Nanobody replacements against a HigA antidote protein

The target is a bacterial addiction module antidote protein of the HigA family.

Target sequence: MDNLKFTPVHPGEILLEDFLEPMGISQEQLAQDIAVSARRIGEVIRGKRPIAADLSLRLSRYFGLSERFWLNLQARYDLEVEKDRLAERLESEVKVRSIGQMAPMPA

Starting nanobody, numbered sequentially along the chain: QLQLVESGGGLVQAGGSMRLSCAASGSTISDIIGWHRQAPGKQRELVAAIGKHVPIYDDSVKGRFTISRDNTKNTVYLQMNSLKVEDTAVYYCARVTPPNLSGGAYWGQGTQVTVSS

Co-folded model of the target and the binder:
Amino acid sequence: MDNLKFTPVHPGEILLEDFLEPMGISQEQLAQDIAVSARRIGEVIRGKRPIAADLSLRLSRYFGLSERFWLNLQARYDLEVEKDRLAERLESEVKVRSIGQMAPMPA
Amino acid sequence: QLQLVESGGGLVQAGGSMRLSCAASGSTISDIIGWHRQAPGKQRELVAAIGKHVPIYDDSVKGRFTISRDNTKNTVYLQMNSLKVEDTAVYYCARVTPPNLSGGAYWGQGTQVTVSS
């Protein structure tokens, strides 16, 4: 209905705009501090490379976050992109399997 | 200098709701702000964070907790719905910072949330 659907936000943009810029940390300093190449950091920030598990662990340790923080951001991004690509096809093409339970499972 | 003060905790029955507040003073919130919790005998864990972009949630609270920011009040909120006994913890509001910049995050006294069955 509304054509203002925004593109999903890549975790690299969050890393740059919510962490590095406000904290005054350069990409080069980050790369040195977490022992990865500056190229890899740059590719992530430009949205050309996902945050994989090893980078997630390094970033989470560096920023004092749970080890899943960056993976959760990446998973959210991946799902949002894929939902946009799939549109309504997920519901039309994929069955919901019945598990045969009569009552809801506990939370 | 930015100071963050937590409030809003208390006792609530399972299934209930509660809203925590994180009031900032001394400067405007420009950093990513996280709500963290620590249950007895467990490590402190981030449950929600908000910065410039969409909020981020831990899987254990997704769909039940909502983090929001009111810039006119310089305050970050955590709306907690469908509370479970395992949500019982001391809740802390803090900047998300790397450990080497601060010698560890600054943690206030927190606000106790107790969920009874």

All structures and binding outcomes here are computed predictions, not measurements.

Problem: Is P98S, in the binder's CDR3, a predicted upgrade on the starting baseline?

Solution: Yes, an upgrade. The proline rests against target M23, Y62 and F63, whereas serine only grazes M23. Meanwhile, the neighbouring binder P99 gains contact with target I25. Removing one of two consecutive prolines may free the loop to seat the other better. P98S enters the baseline.

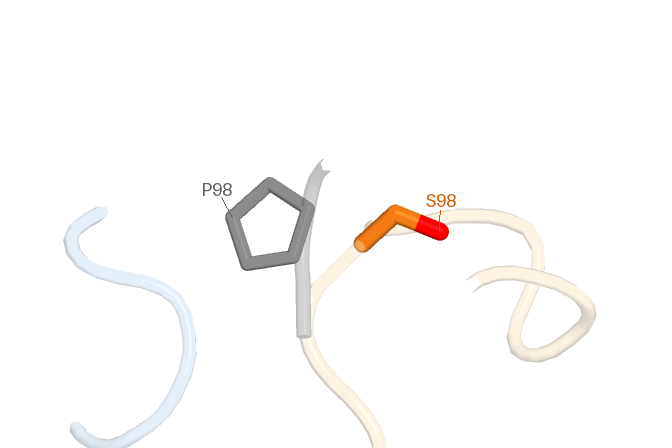
P98S, with the old side chain gray and the new one orange; target residues, blue in close-ups, are too distant to be drawn here. Throughout, dashed lines are the polar contacts of just the one model drawn; the description keeps to bonds found in a majority of the models.

Problem: Could P99Q, next along CDR3, give the binder a tighter predicted hold on the target?

Solution: No, a far looser hold is predicted. P99 lies against target I25, Y62 and F63, and the mutant cannot be placed reliably. A flexible, polar glutamine probably sacrifices both the loop's shape and its fit to this hydrophobic patch. Proline stays.

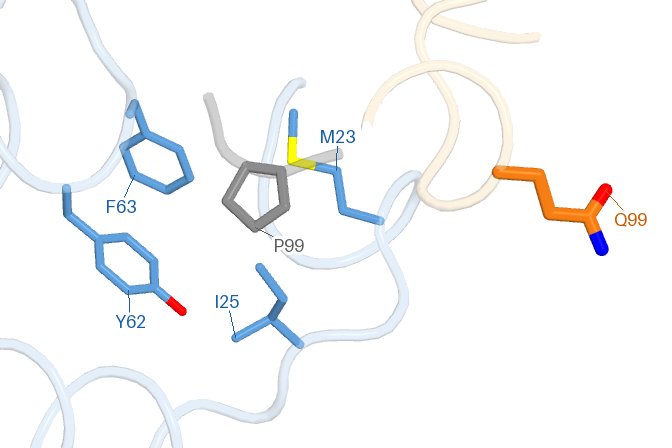
P99Q overlaid on the baseline pose, with target M23, I25, Y62 and F63.

Problem: Would G51K, in CDR2, strengthen the binder's modelled grip?

Solution: No, it greatly weakens the modelled grip. G51 just brushes target D18, and with lysine no dependable complex emerges. Although a positive charge near aspartate looks attractive, there may be no room for a long side chain where glycine has only a hydrogen. Glycine stays.

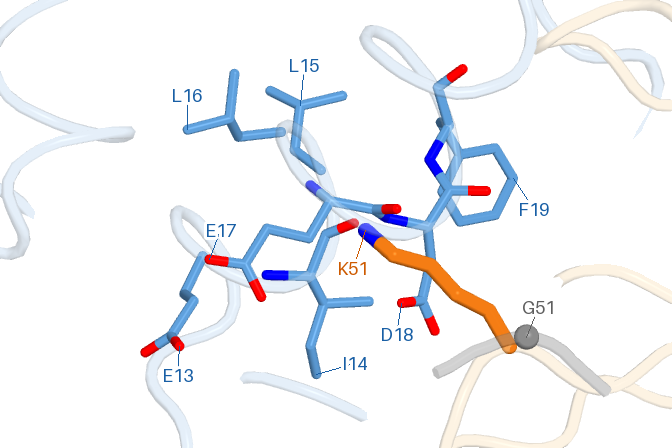
G51K overlaid on the baseline pose, with the target stretch from E13 to F19.

Problem: What does H53N, in CDR2, do to the binder's predicted affinity?

Solution: It lowers predicted affinity. H53 nestles against target V9, I14 and D18, hydrogen-bonds to E17 and makes a backbone hydrogen bond to D18. The mutant's placement is uncertain. Asparagine can form hydrogen bonds too, but probably lacks the reach and packing surface of the ring. The baseline keeps histidine.

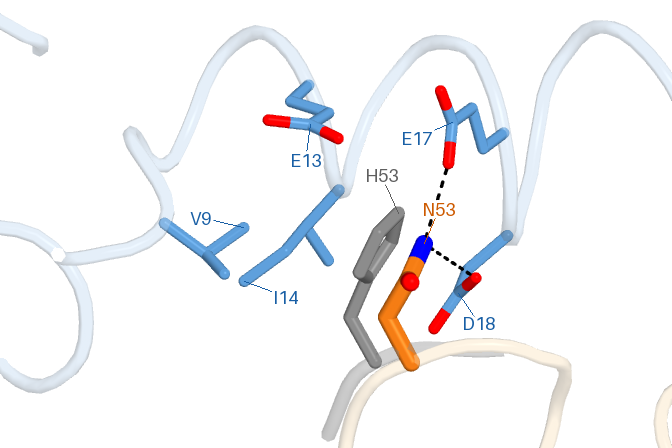
H53N with target V9, E13, I14, E17 and D18.

Problem: Is V54I, also in CDR2, a predicted upgrade?

Solution: No, more of a sidegrade. Both residues contact target I14 and make a backbone hydrogen bond to D18. The larger isoleucine also reaches target F69 and L73, but this extra hydrophobic contact brings no clear benefit. The baseline keeps valine.

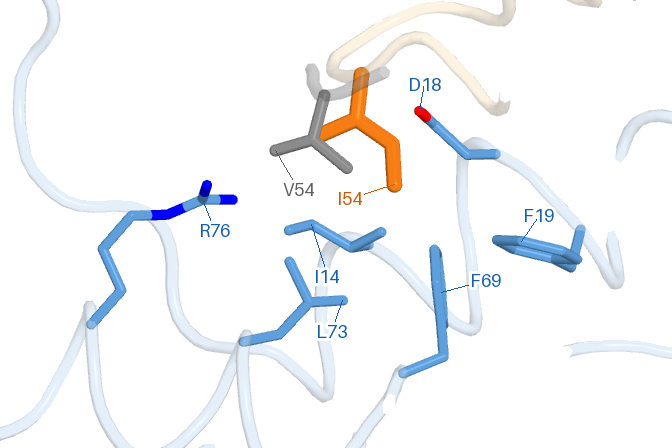
V54I with target I14, D18, F19, F69, L73 and R76.

Problem: Could N100W, in CDR3, give the binder a tighter computed hold?

Solution: No, the computed hold is looser. N100 only skims target Y62, F63 and G64, and the tryptophan mutant has no well-defined position on the target. Nearby aromatic rings do not guarantee room for another, and the bulky indole may disturb the loop. Asparagine stays.

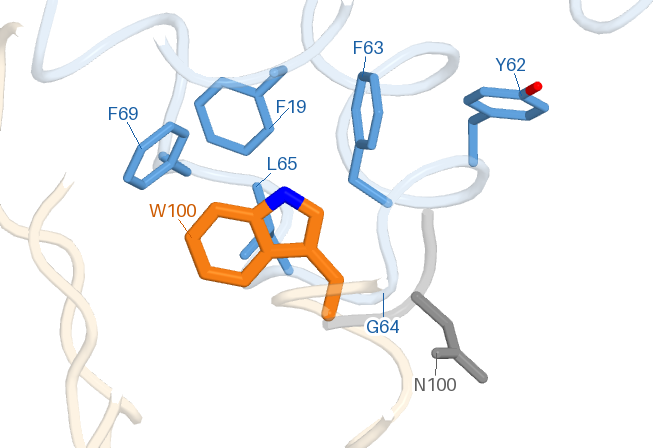
N100W overlaid on the baseline pose, with target F19, Y62, F63, G64, L65 and F69.

Problem: Would K52E, in CDR2, be expected to strengthen the binder's grip?

Solution: No, a much weaker grip is expected. K52 forms a salt bridge with target E17 and a backbone hydrogen bond to D18. The mutant yields no trustworthy arrangement. Reversing the charge likely turns attraction into repulsion beside these two acidic residues. Lysine stays.

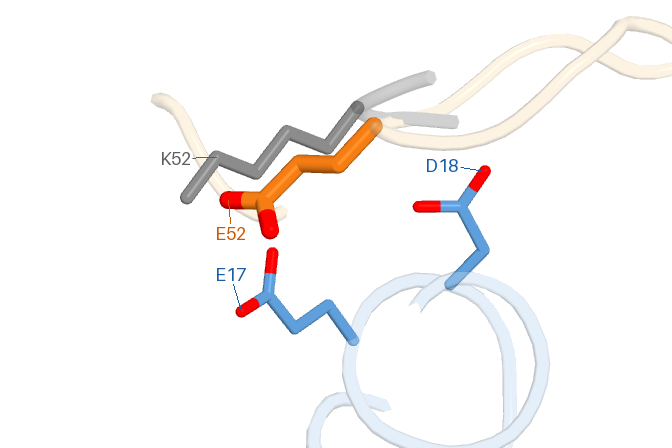
K52E overlaid on the baseline pose, with target E17 and D18.

Problem: What does P99M, in CDR3, do to the binder's computed affinity?

Solution: It lowers computed affinity. Proline's fit against target I25, Y62 and F63 gives way to an uncertain complex. The setback is smaller than with glutamine, perhaps because methionine suits a nonpolar patch better, but neither can constrain the backbone as proline does. The baseline is unchanged.

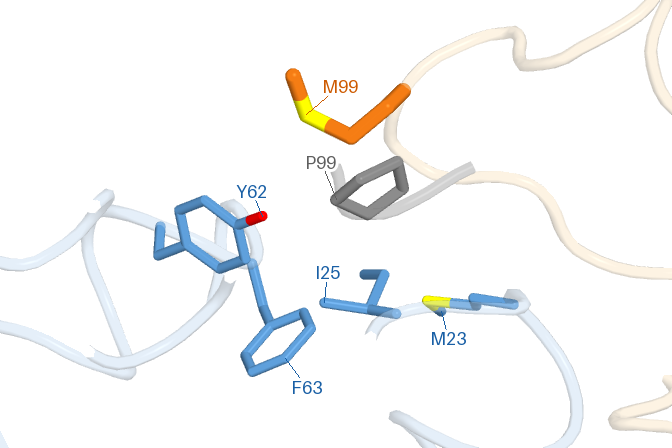
P99M overlaid on the baseline pose, with target M23, I25, Y62 and F63.

Problem: Is I32T, in CDR1, a predicted upgrade?

Solution: No, a large downgrade. I32 leans on target D18, P22 and M23, while the mutant cannot be positioned with confidence. Threonine keeps the branch near the backbone but is smaller and carries a hydroxyl, which suggests that this position needs nonpolar bulk. The replacement is dropped.

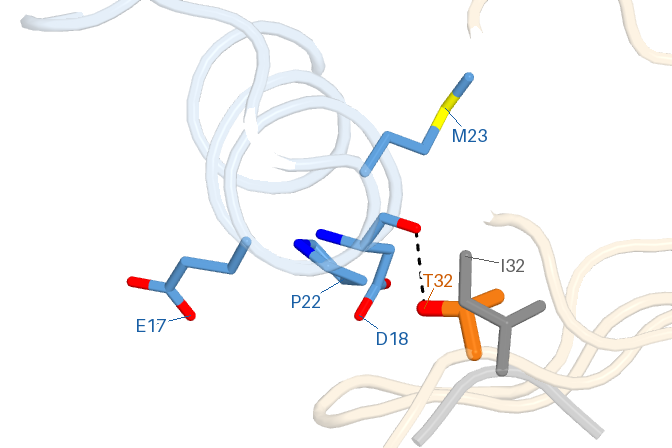
I32T with target E17, D18, P22 and M23.

Problem: Could V96I, in CDR3, give the binder a tighter modelled hold?

Solution: Yes, the modelled hold is tighter. Valine makes only glancing contact with target M23, and isoleucine has no consistent target partner, so the contacts do not explain the gain. An effect on the binder's own loop is possible. V96I joins P98S in the baseline.

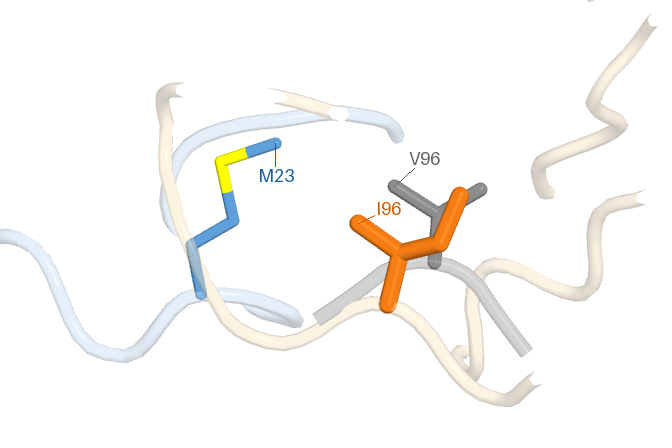
V96I with target M23.

Problem: Would P99L, in CDR3, strengthen the binder's predicted grip?

Solution: No, it sharply weakens the predicted grip. Proline still sits against target I25, Y62 and F63 in this baseline, and leucine leaves the binding arrangement unresolved. Since glutamine, methionine and leucine all fall short, the ring's compact shape and rigidity appear to matter more than hydrophobicity alone. Proline stays.

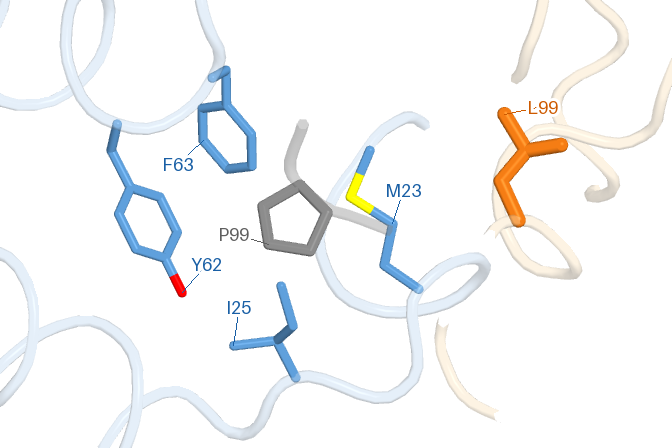
P99L overlaid on the baseline pose, with target M23, I25, Y62 and F63.

Problem: What does I56D, in CDR2, do to the binder's expected affinity?

Solution: It lowers expected affinity a great deal. I56 presses against a hydrophobic cluster of target F19, L65 and F69, and the mutant finds no reliable seat. Aspartate would probably have to shed water here without a positive partner to offset the cost. Isoleucine stays.

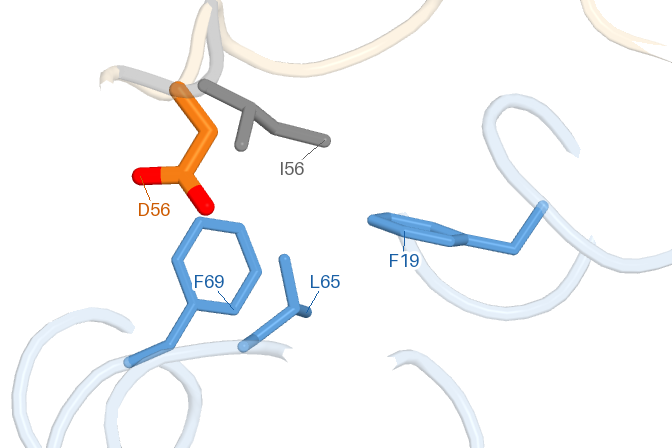
I56D overlaid on the baseline pose, with target F19, L65 and F69.

Problem: Is S30N, in CDR1, a predicted upgrade?

Solution: Yes, an upgrade. Serine lies at the rim of the interface, lightly touching target E17 and P22, and asparagine keeps only the faint contact with P22. A polar side chain is reasonable at such an edge, but these contacts do not account for the improvement. S30N is carried forward.

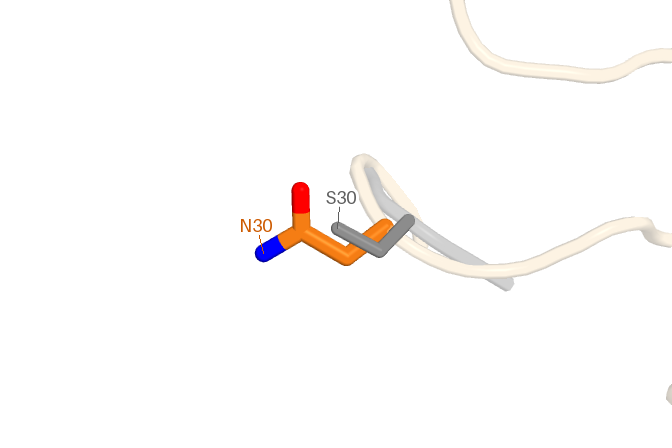
S30N, with no target residue near enough to be drawn.

Problem: Could I32L, in CDR1, give the binder a tighter predicted hold?

Solution: Yes, a tighter hold is predicted. Isoleucine contacts target D18, P22 and M23, whereas leucine keeps firm contact only with P22, so the gain does not come from touching more residues. Leucine retains the nonpolar bulk that threonine lacks, and branching farther from the backbone may let it fit more comfortably. I32L enters the baseline.

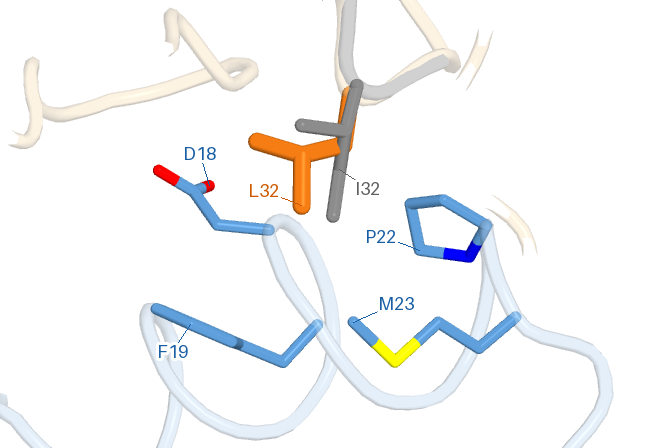
I32L with target D18, F19, P22 and M23.

Problem: Would L101N, in CDR3, strengthen the binder's computed grip?

Solution: No, it weakens the computed grip. Leucine rests on target L65, while asparagine makes no lasting contact with the target. Binder L32 picks up target F19 and binder P99 picks up target M23, but these additions apparently do not make up for the lost pairing of two leucines. The baseline keeps L101.

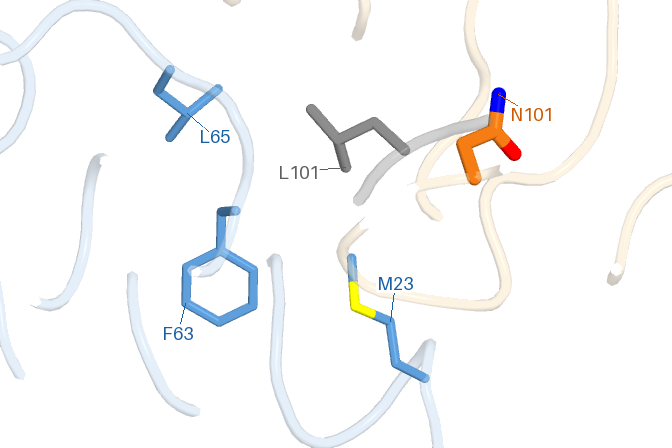
L101N with target M23, F63 and L65.

Problem: What does N30D, in CDR1, do to the binder's predicted affinity?

Solution: Nothing meaningful; predicted affinity holds steady. Asparagine and aspartate are similar in shape, and each merely brushes target P22. The added charge is probably tolerated because it can remain in water at the edge of the interface. Asparagine stays.

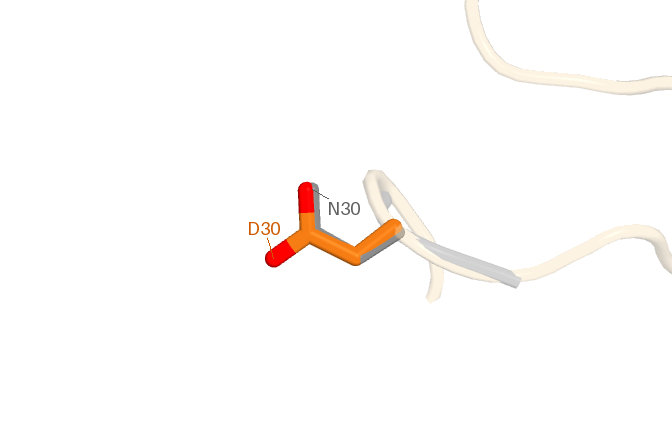
N30D, with no target residue close enough to appear.

Problem: Is I96E, in CDR3, a predicted upgrade?

Solution: No, more of a sidegrade. In the current baseline, isoleucine grazes target P22 and M23, and glutamate does the same. Binder L32 shifts its contact from target P22 to F19. Because a charged residue does about as well, isoleucine's earlier advantage over valine is unlikely to reflect hydrophobicity alone. The baseline keeps isoleucine.

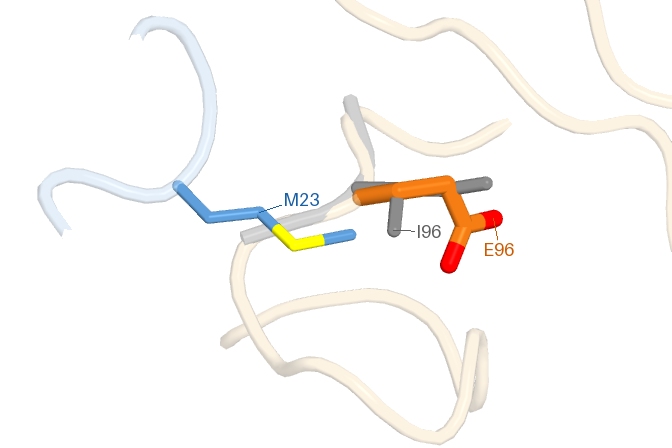
I96E with target M23.

Problem: Could H53M, in CDR2, give the binder a tighter modelled hold?

Solution: No, the modelled hold is looser. Methionine preserves the contacts with target V9, I14 and D18, including the backbone hydrogen bond, and also lies against E13 and E17. However, the hydrogen bond to E17 disappears, and binder I56 loses contact with target L65. Together with H53N, this suggests that the site favors histidine's combination of a flat ring and a well-placed polar group. Histidine stays.

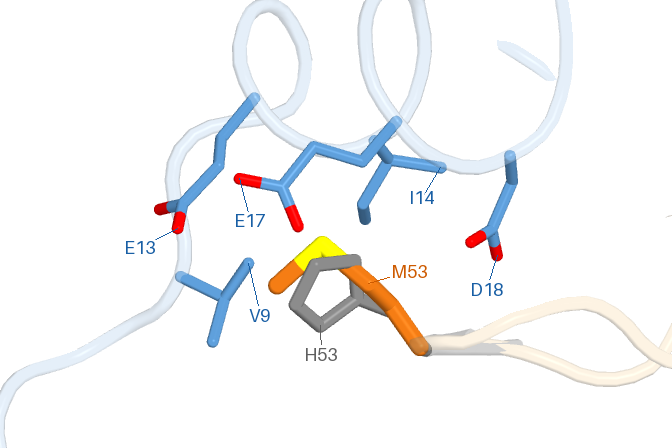
H53M with target V9, E13, I14, E17 and D18.

The best design in this ranked series is S30N + I32L + V96I + P98S, which is predicted to bind far better than the starting nanobody.

Its sequence: QLQLVESGGGLVQAGGSMRLSCAASGSTINDLIGWHRQAPGKQRELVAAIGKHVPIYDDSVKGRFTISRDNTKNTVYLQMNSLKVEDTAVYYCARITSPNLSGGAYWGQGTQVTVSS

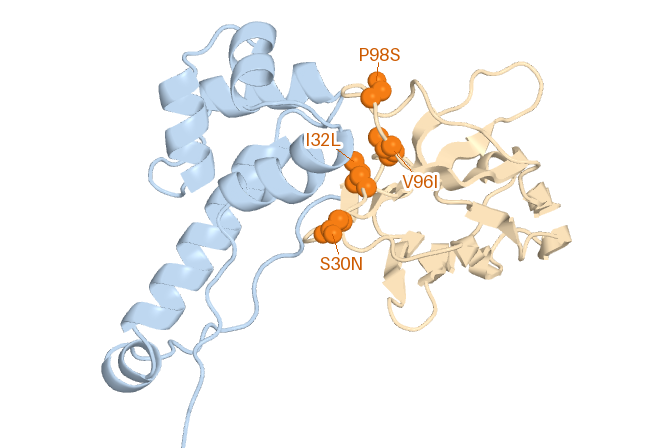
The whole final complex, with the target pale blue, the binder pale orange and the side chains that differ from the start shown as orange spheres.

The predictions favor a binder that meets the target's acidic E17 and D18 with polar interactions while covering the hydrophobic surfaces nearby. In the confidently modelled final complex, CDR2 carries much of this work. Binder K52 supplies a positive charge for target E17, and binder H53 hydrogen-bonds to the same residue while resting on target V9 and I14. Binder positions 52 to 54 all make backbone hydrogen bonds to target D18. Valine or isoleucine serves at 54, and position 56 favors a hydrophobic side chain against target F19, L65 and F69.

In CDR3, the predictions favor proline at 99 against target I25, Y62 and F63, serine over proline just before it, and leucine at 101 against target L65. In CDR1, they favor leucine at 32 against target P22. Peripheral binder positions allow some choice, with asparagine or aspartate at 30 and isoleucine or glutamate at 96. They argue against lysine's bulk at 51, tryptophan at 100, negative charge at 52 or 56, small polar residues at 32 or 101, and giving up the binder's H53 or P99.